# Fitting a nanobody to a Clostridium homing endonuclease domain

A phenylalanine projects from a helix of the target, with a leucine and two glutamates nearby. The target is a homing endonuclease LAGLIDADG domain-containing protein from Clostridium, and the binder is a nanobody. Every structure and every shift in binding described here is computed, not measured.

Target sequence: MTETEKAYIAGIIDGEGSIMLQKFHSNEHPSPCISIASTTLELLTWIKIVVGNGIIKKKKNYNIEKHSDCYSYILKHDNAIDLLKQIHPYLIIESKRNRAKLILDKYKILTPRNGIYTPELLESKFEFYQEFMTLK

Starting nanobody: QLQLQESGPGLVKPSETLSLTCTVSGGSIGSRLSILGWIRQPPGKGLEWIGHINYRRRTKYNPSLENRVTISVDTSKNQFSLKLSSVTAADTAVYYCARFSGARGFEEHRGQGTLVTVSS

Computed backbone of the complex, before any changes:
């Protein structure tokens, strides 16, 4: 991505995006996730092309006569971390900057690749989740 | 299988100590891969972490509450407790006990919650 593309995507995430920790399966730890909601499929398609990863899902429309279709761009796991690394310098909203920084600083060192936790690592990861939840 | 149940007075007078007990059934609270904690939700507000205790009985508390909070464990009764001293109306909330585990992801088992009202 170019620097102008990074800045533009950061602006979209500031306005319409979410930086989250989500559990995707019942037996998995919550992991980084970026979502961007838009009624404009063209915008989300461009983001997917420029980022090179992610999926676009159509949301339910309960009021078919008054609402346009809504879509979500979703980026998960390491791909979300890689995007955050690139766009973090351009995020303006303090809560989103702080969420991105906390993930970048701590998530991988608190998430063993072999899945084996010591009691100390479990407690550190619990505290990381509590800190993340305070950043709105 | 694992179940948590809060117990204690629903009404506490200002300046007194709020005291709650969590009874755990369907599993032991002594696991090395678990954290025992207390969370509250004041009316119309989000969840607030109070504190937790690990298997070595080391505690960590929310800094805003830490000089008023004590969490303790009684493994022989499979129980853990919360004491919050010098309460005010601001401590009125639904209180939840919880157990966190890292054995199969970040799992939480939470009690039903108990409303504690601080009132004269």
């Amino acid at each position: 991505m170019t620097e102008t593309e990074k800045a533009y995507i950061a602006g979209i995430i500031d306005g319409e995006g979410s930086i989250m920790l989500q559990k995707f399966h019942s037996n998995e730890h919550p992991s980084p996730c970026i979502s961007i909601a838009s009624t404009t499929l063209e915008l989300l398609t461009w983001i997917k092309i420029v980022v090179g990863n992610g999926i676009i899902k159509k949301k339910k429309n309960y009021n078919i006569e008054k609402h346009s279709d809504c879509y979500s761009y979703i980026l998960k796991h390491d791909n979300a971390i890689d995007l955050l690394k690139q766009i973090h310098p351009y995020l303006i909203i303090e809560s989103k900057r702080n969420r991105a920084k906390l993930i970048l600083d701590k998530y991988k060192i608190l998430t063993p690749r072999n899945g084996i936790y010591t009691p100390e690592l479990l407690e550190s990861k619990f505290e990381f989740y509590q800190e993340f939840m305070t950043l709105k | 299988q694992l179940q948590l149940q809060e117990s204690g007075p629903g009404l506490v007078k200002p300046s007194e100590t709020l005291s709650l007990t969590c009874t755990v059934s369907g599993g032991s609270i002594g696991s090395r891969l678990s954290i025992l904690g207390w969370i509250r939700q004041p009316p119309g507000k989000g969840l607030e972490w109070i504190g937790h205790i690990n298997y070595r009985r080391r505690t960590k508390y929310n800094p805003s509450l830490e000089n008023r909070v004590t969490i303790s464990v009684d493994t022989s009764k499979n129980q853990f407790s919360l004491k919050l001293s010098s309460v005010t109306a601001a401590d009125t909330a639904v209180y939840y006990c919880a157990r966190f585990s890292g054995a199969r992801g970040f799992e939480e088992h939470r009690g039903q919650g108990t409303l504690v009202t601080v009132s004269s």

Numbering runs sequentially along each chain and follows no antibody scheme. The target's phenylalanine is Phe126, and at the start it meets nanobody Ile35, His52, Phe100 and Phe106, drawn from all three binding loops (CDR1, CDR2 and CDR3). All changes are made in the nanobody, and each design is compared with the working design, the best so far.

## Design 1

Problem: What does Leu33Asn + Gly102Ala do to the starting nanobody?

Solution: Predicted binding is reduced. Leu33 in CDR1 and Gly102 in CDR3 only graze the target, both near its Tyr117 and Leu122. The variant has no reliable pose. A polar amide may suit this nonpolar patch poorly, but the two changes cannot be separated.

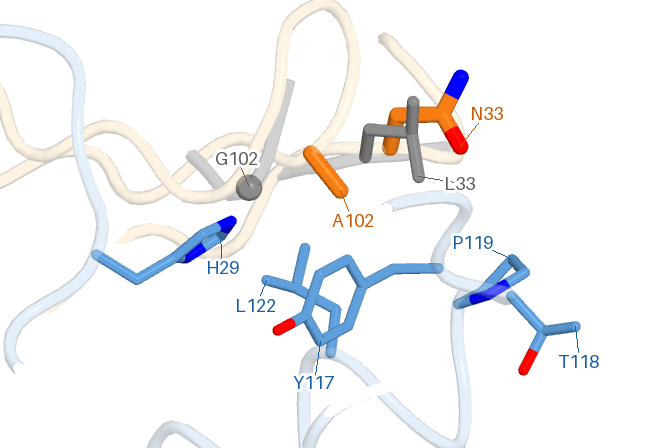
Leu33Asn + Gly102Ala, with old side chains gray, new ones orange, and target residues including Tyr117 and Leu122 blue. Each close-up shows one of several predicted models, with close polar atoms joined by dashes; the text goes by what most predictions agree on, which may be fewer bonds.

## Design 2

Problem: How does Ile35Asn + Gly105His fare?

Solution: The calculation disfavors it. Ile35 in CDR1 rests against target Leu122, Glu123 and Phe126, while Gly105 in CDR3 brushes the target loop from Asn27 to His29. The variant cannot be placed with confidence, plausibly because asparagine removes a hydrophobic contact with the helix.

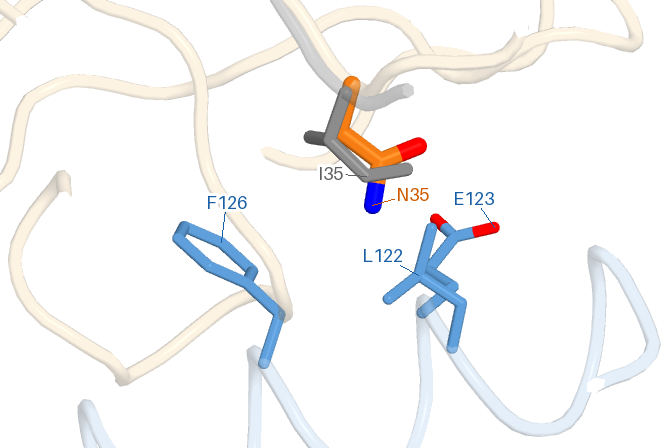
Ile35Asn, overlaid on the earlier pose beside target Leu122, Glu123 and Phe126.

## Design 3

Problem: What follows from Leu33Arg + Phe100Tyr?

Solution: Predicted binding is essentially unchanged, and the start remains the working design. Arg33 skims the target as leucine did, and Tyr100 keeps the contact with target Phe126, suggesting that either aromatic ring serves. Nanobody Phe106 trades target Pro30 for Tyr117. New contacts from nanobody Trp49 to target Phe126 and nanobody Gly105 to target Gly115 bring no net gain.

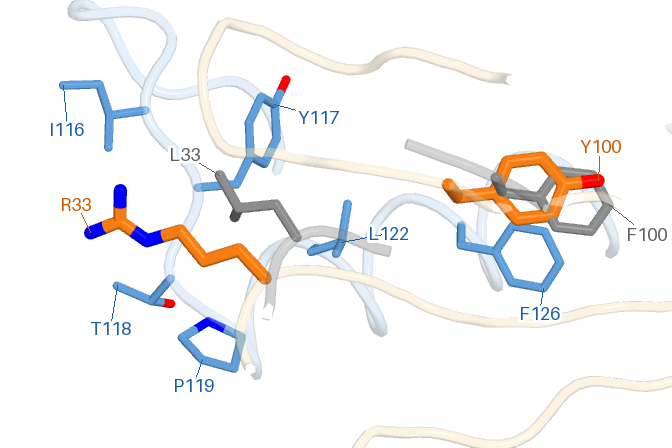
Leu33Arg + Phe100Tyr near target Tyr117, Leu122 and Phe126.

## Design 4

Problem: What happens when Ile35Val + Phe106Ala shrinks two side chains?

Solution: Predicted affinity is much higher, and this becomes the working design. Val35 keeps all of isoleucine's partners. Phe106 lay against target Pro30, Phe126 and Tyr129, its backbone bonded to target Lys23. In a shifted pose, Ala106 touches target His29 and Tyr117 and forms a backbone-to-backbone hydrogen bond with that histidine.

Nanobody Phe100 now also reaches target His29 and Leu122, and framework Leu47 meets target Met133. Removing one ring may let CDR3 settle around the other, though Val35 may contribute too.

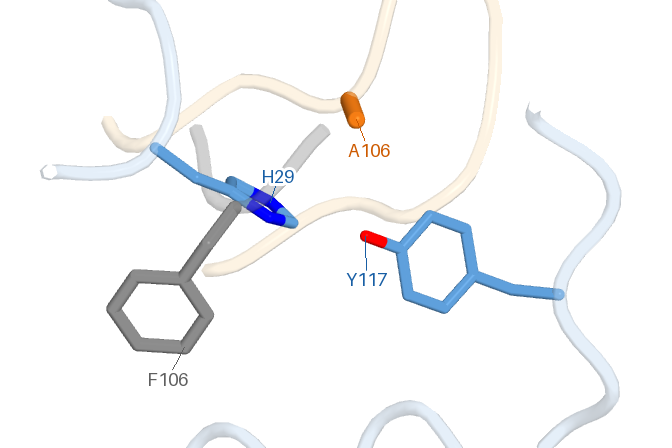
Phe106Ala beside target His29 and Tyr117, with the old binder overlaid on the new pose.

## Design 5

Problem: What happens when Gly37Val + Ala106Trp enlarges two residues?

Solution: The pair is predicted to destabilize the complex. Val37 in CDR1 presses on target Phe126, which glycine hardly reached, and Trp106 spreads over target His29, Pro30, Leu122, Lys125 and Phe126. However, the pose moves, parting nanobody Val35, Leu47 and Phe100 from target Leu122, Met133 and His29, respectively. The local gains seem to come at the expense of the wider fit.

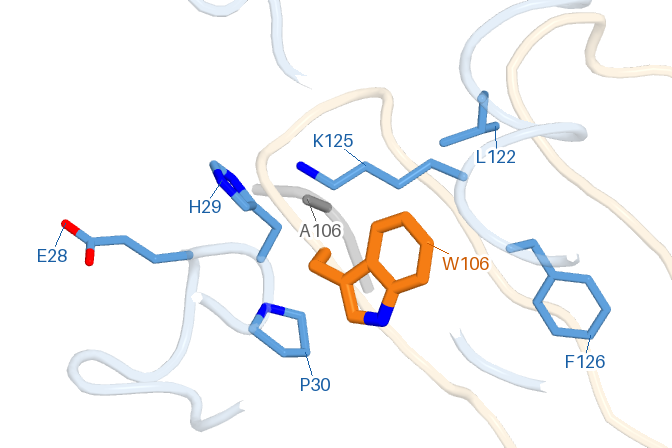
Ala106Trp near target His29, Pro30 and Phe126, with the old binder overlaid on the new pose.

## Design 6

Problem: How does the interface respond to Asn54His + His109Gln?

Solution: Predicted binding is sharply reduced. Asn54 in CDR2 hydrogen-bonds to target Glu123, whereas His54 touches that glutamate but bonds to the backbone of target Pro119. In CDR3, Gln109 loses the hydrogen bond and packing that His109 had with target Asn27. Nanobody Arg32 also leaves target Pro119. Polar groups here probably need a particular reach and orientation.

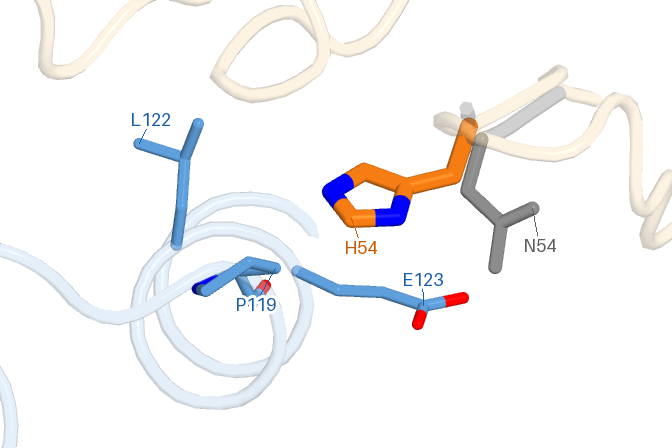
Asn54His beside target Pro119, Leu122 and Glu123.

## Design 7

Problem: What is the effect of Phe100His + Glu108Arg in CDR3?

Solution: The calculation strongly disfavors it. Phe100 nestles among target His29, Leu122, Lys125, Phe126 and Tyr129, and Glu108 forms a salt bridge with target Lys23. Histidine brings polarity into the pocket, and arginine sets like charges together. Either could explain why no dependable pose emerges.

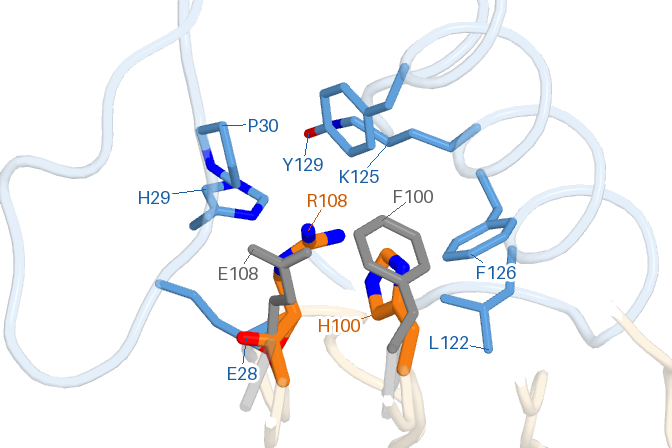
Phe100His + Glu108Arg with target His29, Leu122, Phe126 and Tyr129.

## Design 8

Problem: Where does Leu33Val + Ala106Phe lead?

Solution: Predicted affinity is far lower. In the working design, Leu33 lies against target Thr118 and Pro119, and Ala106 sits close to target His29. The variant's placement is uncertain. Valine may fall short of its partners, and the restored ring may crowd CDR3.

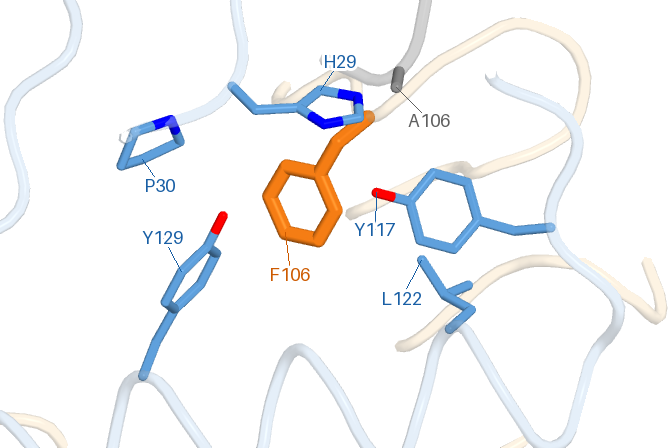
Ala106Phe among target His29, Pro30, Tyr117, Leu122 and Tyr129.

## Design 9

Problem: How does Leu33Asn + Ala106Phe compare with the working design?

Solution: Predicted binding is greatly reduced. Asn33 keeps only a faint touch on target Thr118 and Pro119. Phe106 contacts target His29, Tyr117, Leu122, Lys125 and Tyr129 but lacks alanine's backbone bond. Meanwhile, nanobody Phe100 loses three of those same partners: His29, Leu122 and Lys125. The two rings appear to compete for one surface.

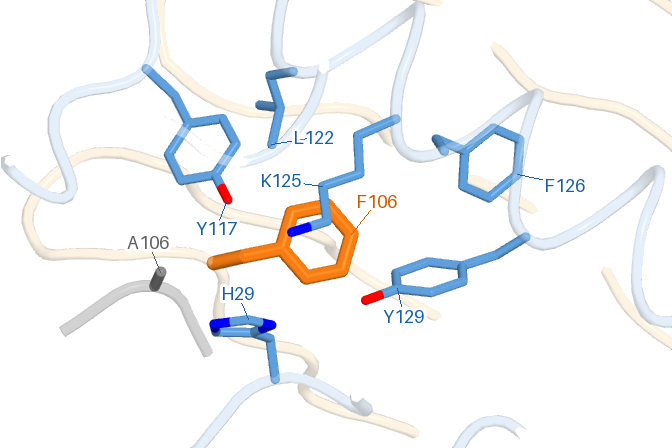
Ala106Phe beside target His29, Leu122, Lys125 and Tyr129.

## Design 10

Problem: What comes of Phe100Gln + Glu107Tyr?

Solution: It is predicted to destabilize the complex severely. Glutamine replaces the ring that fills the pocket beside target Phe126, and a bulky tyrosine replaces the CDR3 glutamate lying against target Asn27. With no trustworthy pose, lost aromatic packing is a likely but unproven cause.

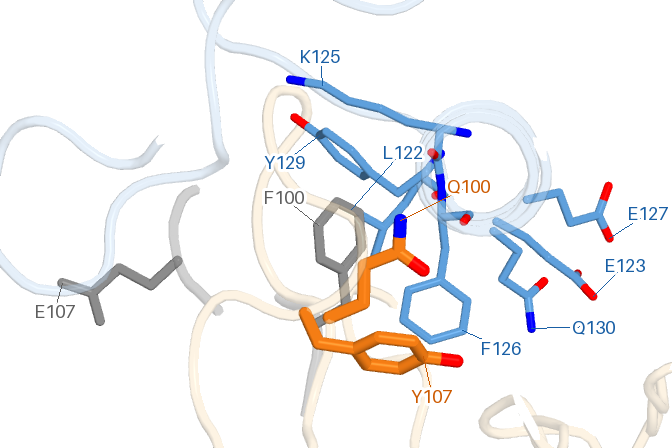
Phe100Gln + Glu107Tyr, overlaid on the earlier pose near target Leu122, Phe126 and Tyr129.

## Design 11

Problem: What does Ile29Val + Gly102Ala do?

Solution: The calculation favors it, and both changes enter the working design. Ala102 rests on target Tyr117 and Leu122, which glycine only brushed. Nanobody position 29 in CDR1 has no lasting target contact before or after.

The added methyl group plausibly fills a small hydrophobic gap, although its effect is not isolated. Gly102Ala also appeared in the disfavored Design 1, so the companion change or the pose seems to matter.

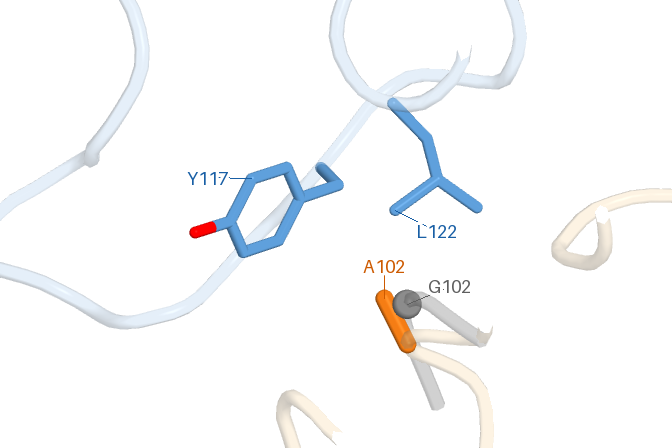
Gly102Ala beside target Tyr117 and Leu122.

## Design 12

Problem: How do the charges introduced by His52Lys + Ser101Asp fare?

Solution: Predicted affinity is much lower. His52 in CDR2 hydrogen-bonds to target Glu123 and lies against target Phe126 and Glu127, while the backbone of Ser101 in CDR3 bonds to target His29. The variant has no convincing pose. Lysine complements the glutamates in charge but may lack the ring's fit, and aspartate may disturb CDR3.

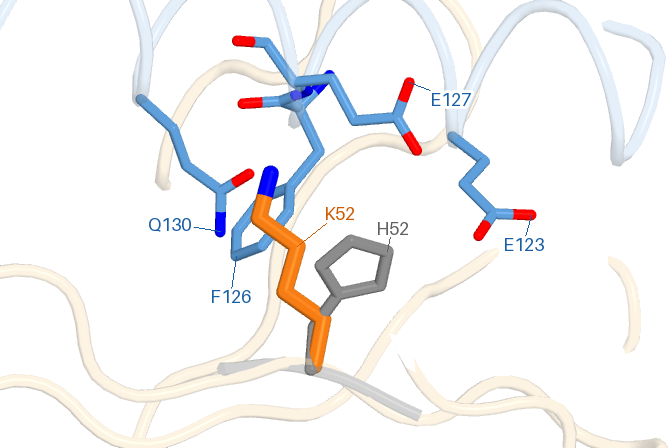
His52Lys, overlaid on the earlier pose beside target Glu123, Phe126, Glu127 and Gln130.

## Design 13

Problem: What results from Val35Leu + Asn54Val?

Solution: Predicted binding is reduced. Leu35 keeps target Glu123 and Phe126 but loses Leu122. Val54 still touches target Glu123, but its side chain cannot hydrogen-bond. Nanobody Tyr55 and Ala102 also part from target Pro119 and Leu122, respectively. A new salt bridge from nanobody Arg57 to target Glu120 apparently does not make up for these losses.

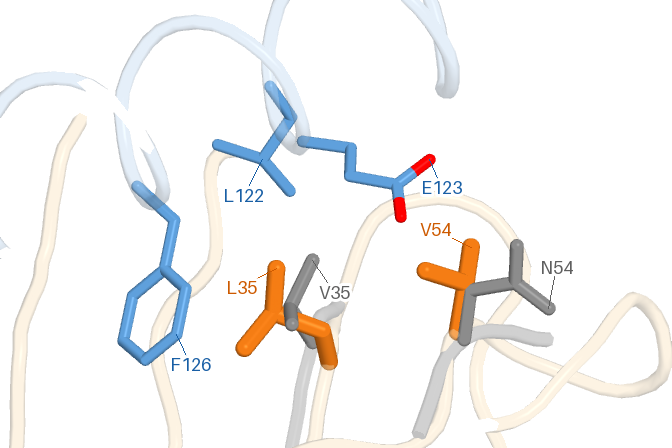
Val35Leu + Asn54Val with target Leu122, Glu123 and Phe126.

## Design 14

Problem: How is the complex affected by His52Phe + Glu108Lys?

Solution: The pair is heavily disfavored by the calculation. Phenylalanine keeps a ring but cannot make histidine's hydrogen bond to target Glu123, and lysine reverses the charge facing target Lys23. No reliable pose is found, and either loss could be responsible.

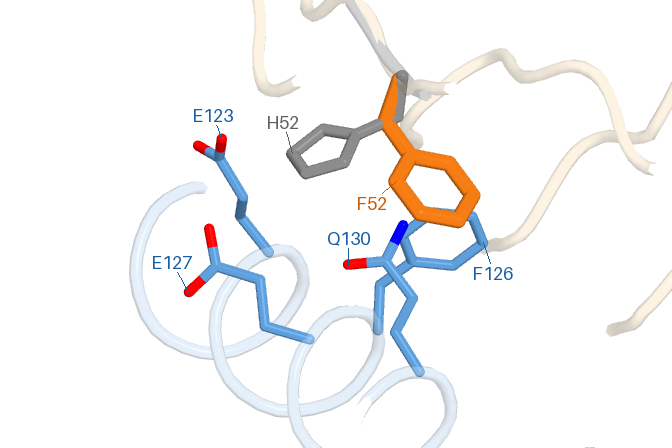
His52Phe, overlaid on the earlier pose near target Glu123, Phe126 and Glu127.

## Design 15

Problem: What is the outcome of Ala106Val + His109Tyr?

Solution: Predicted binding drops steeply. Ala106 and His109 hydrogen-bond to target His29 and Asn27, respectively. Branched valine may hinder the close backbone approach, and tyrosine moves its polar group farther out than histidine does. The variant's pose is too uncertain to confirm either idea.

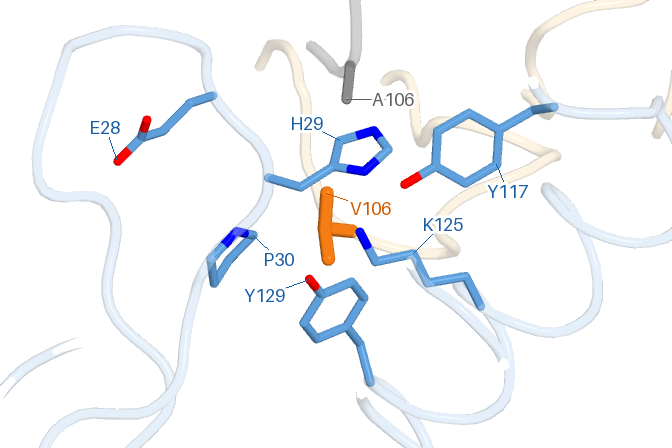
Ala106Val, overlaid on the earlier pose near target His29, Pro30 and Tyr117.

## Design 16

Problem: What do the nonpolar replacements Ser34Val + Glu107Leu bring?

Solution: They are predicted to destabilize the complex greatly. Ser34 in CDR1 scarcely reaches target Leu122, while Glu107 lies against target Asn27 and bonds through its backbone to target His29. Leucine could in principle keep that bond, and the variant has no clear pose, so the contacts do not explain so large a loss.

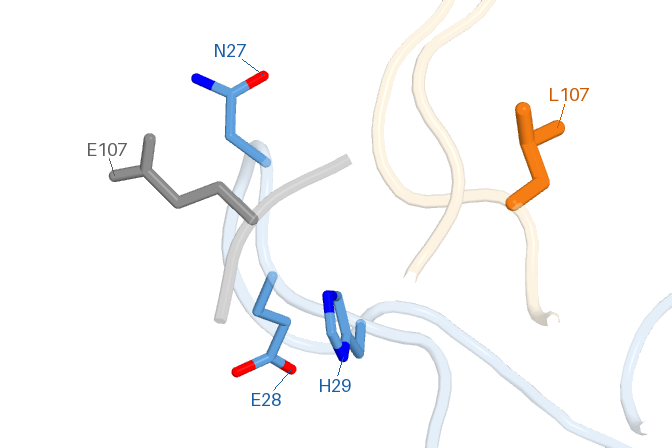
Glu107Leu, overlaid on the earlier pose beside target Asn27, Glu28 and His29.

## Design 17

Problem: How does Arg32Val + His109Asn perform?

Solution: Predicted affinity is far lower. Arg32 in CDR1 leans on target Pro119, and His109 bonds to target Asn27. Both replacements are shorter and may fail to reach those partners, though no firm pose is available to check.

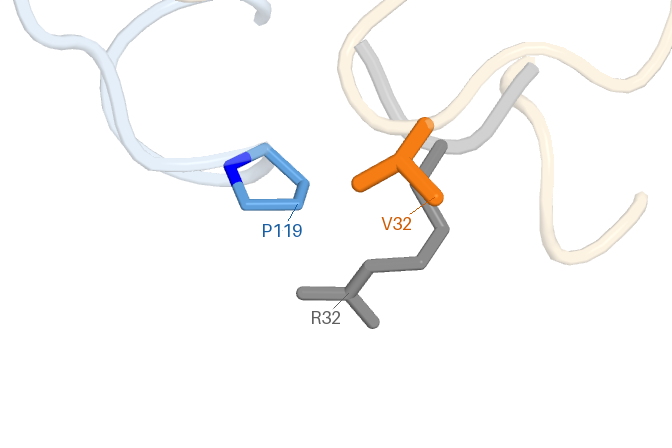
Arg32Val, overlaid on the earlier pose beside target Pro119.

## Design 18

Problem: What happens with Ser28Pro + Ala103Asp?

Solution: Predicted binding is improved, and both changes are kept. Neither position 28 in CDR1 nor position 103 in CDR3 touches the target consistently, before or after, so direct contacts do not explain the gain. Proline might stiffen its loop, and aspartate might alter the local electrostatics.

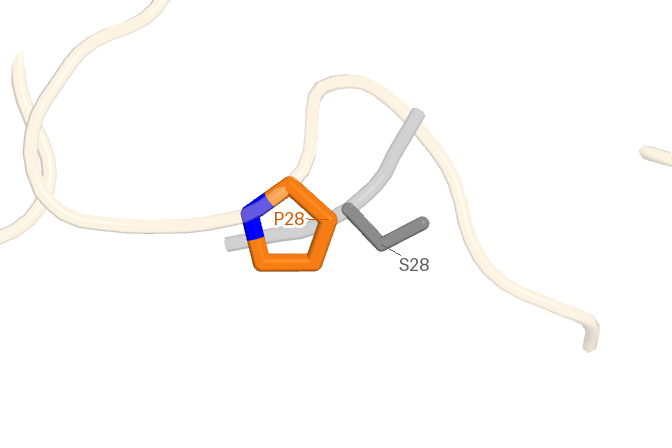
Ser28Pro, with no target residue close enough to be drawn.

## The resulting nanobody

Design 18 is the best overall, with much higher predicted affinity than the start. It carries Ser28Pro + Ile29Val + Ile35Val + Gly102Ala + Ala103Asp + Phe106Ala.

Final sequence: QLQLQESGPGLVKPSETLSLTCTVSGGPVGSRLSVLGWIRQPPGKGLEWIGHINYRRRTKYNPSLENRVTISVDTSKNQFSLKLSSVTAADTAVYYCARFSADRGAEEHRGQGTLVTVSS

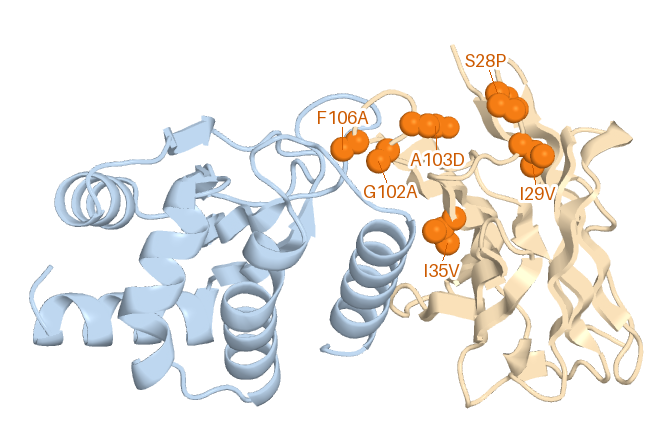
The whole final complex, with the target pale blue, the nanobody pale orange, and side chains that differ from the start as orange spheres.

## What this target wants from a binder

Because the changes came in pairs, preferences at single positions are inferences. The predictions favor a compact hydrophobic core around target Leu122 and Phe126: an aromatic ring at nanobody position 100, valine at 35, and alanines at 102 and 106. At the edges, nanobody Arg32, Leu33 and Tyr55 cover target Pro119, while framework Ile39, Leu47 and Trp49 cover target Met133.

They also favor well-placed polar partners. Nanobody His52 and Asn54 hydrogen-bond to target Glu123, with His52 also bonding to target Gln130, and nanobody Lys60 pairs with target Glu127. CDR3 holds the target loop through backbone bonds from positions 101, 106 and 107 to target His29, an acidic Glu108 opposite target Lys23, and His109 against target Asn27.

The calculations argue against side chains larger than alanine at nanobody position 106, histidine or glutamine at 100, asparagine or leucine at 35, hydrophobic replacements at 107, a positive charge at 108, and disturbing the polar side chains at 52, 54 and 109.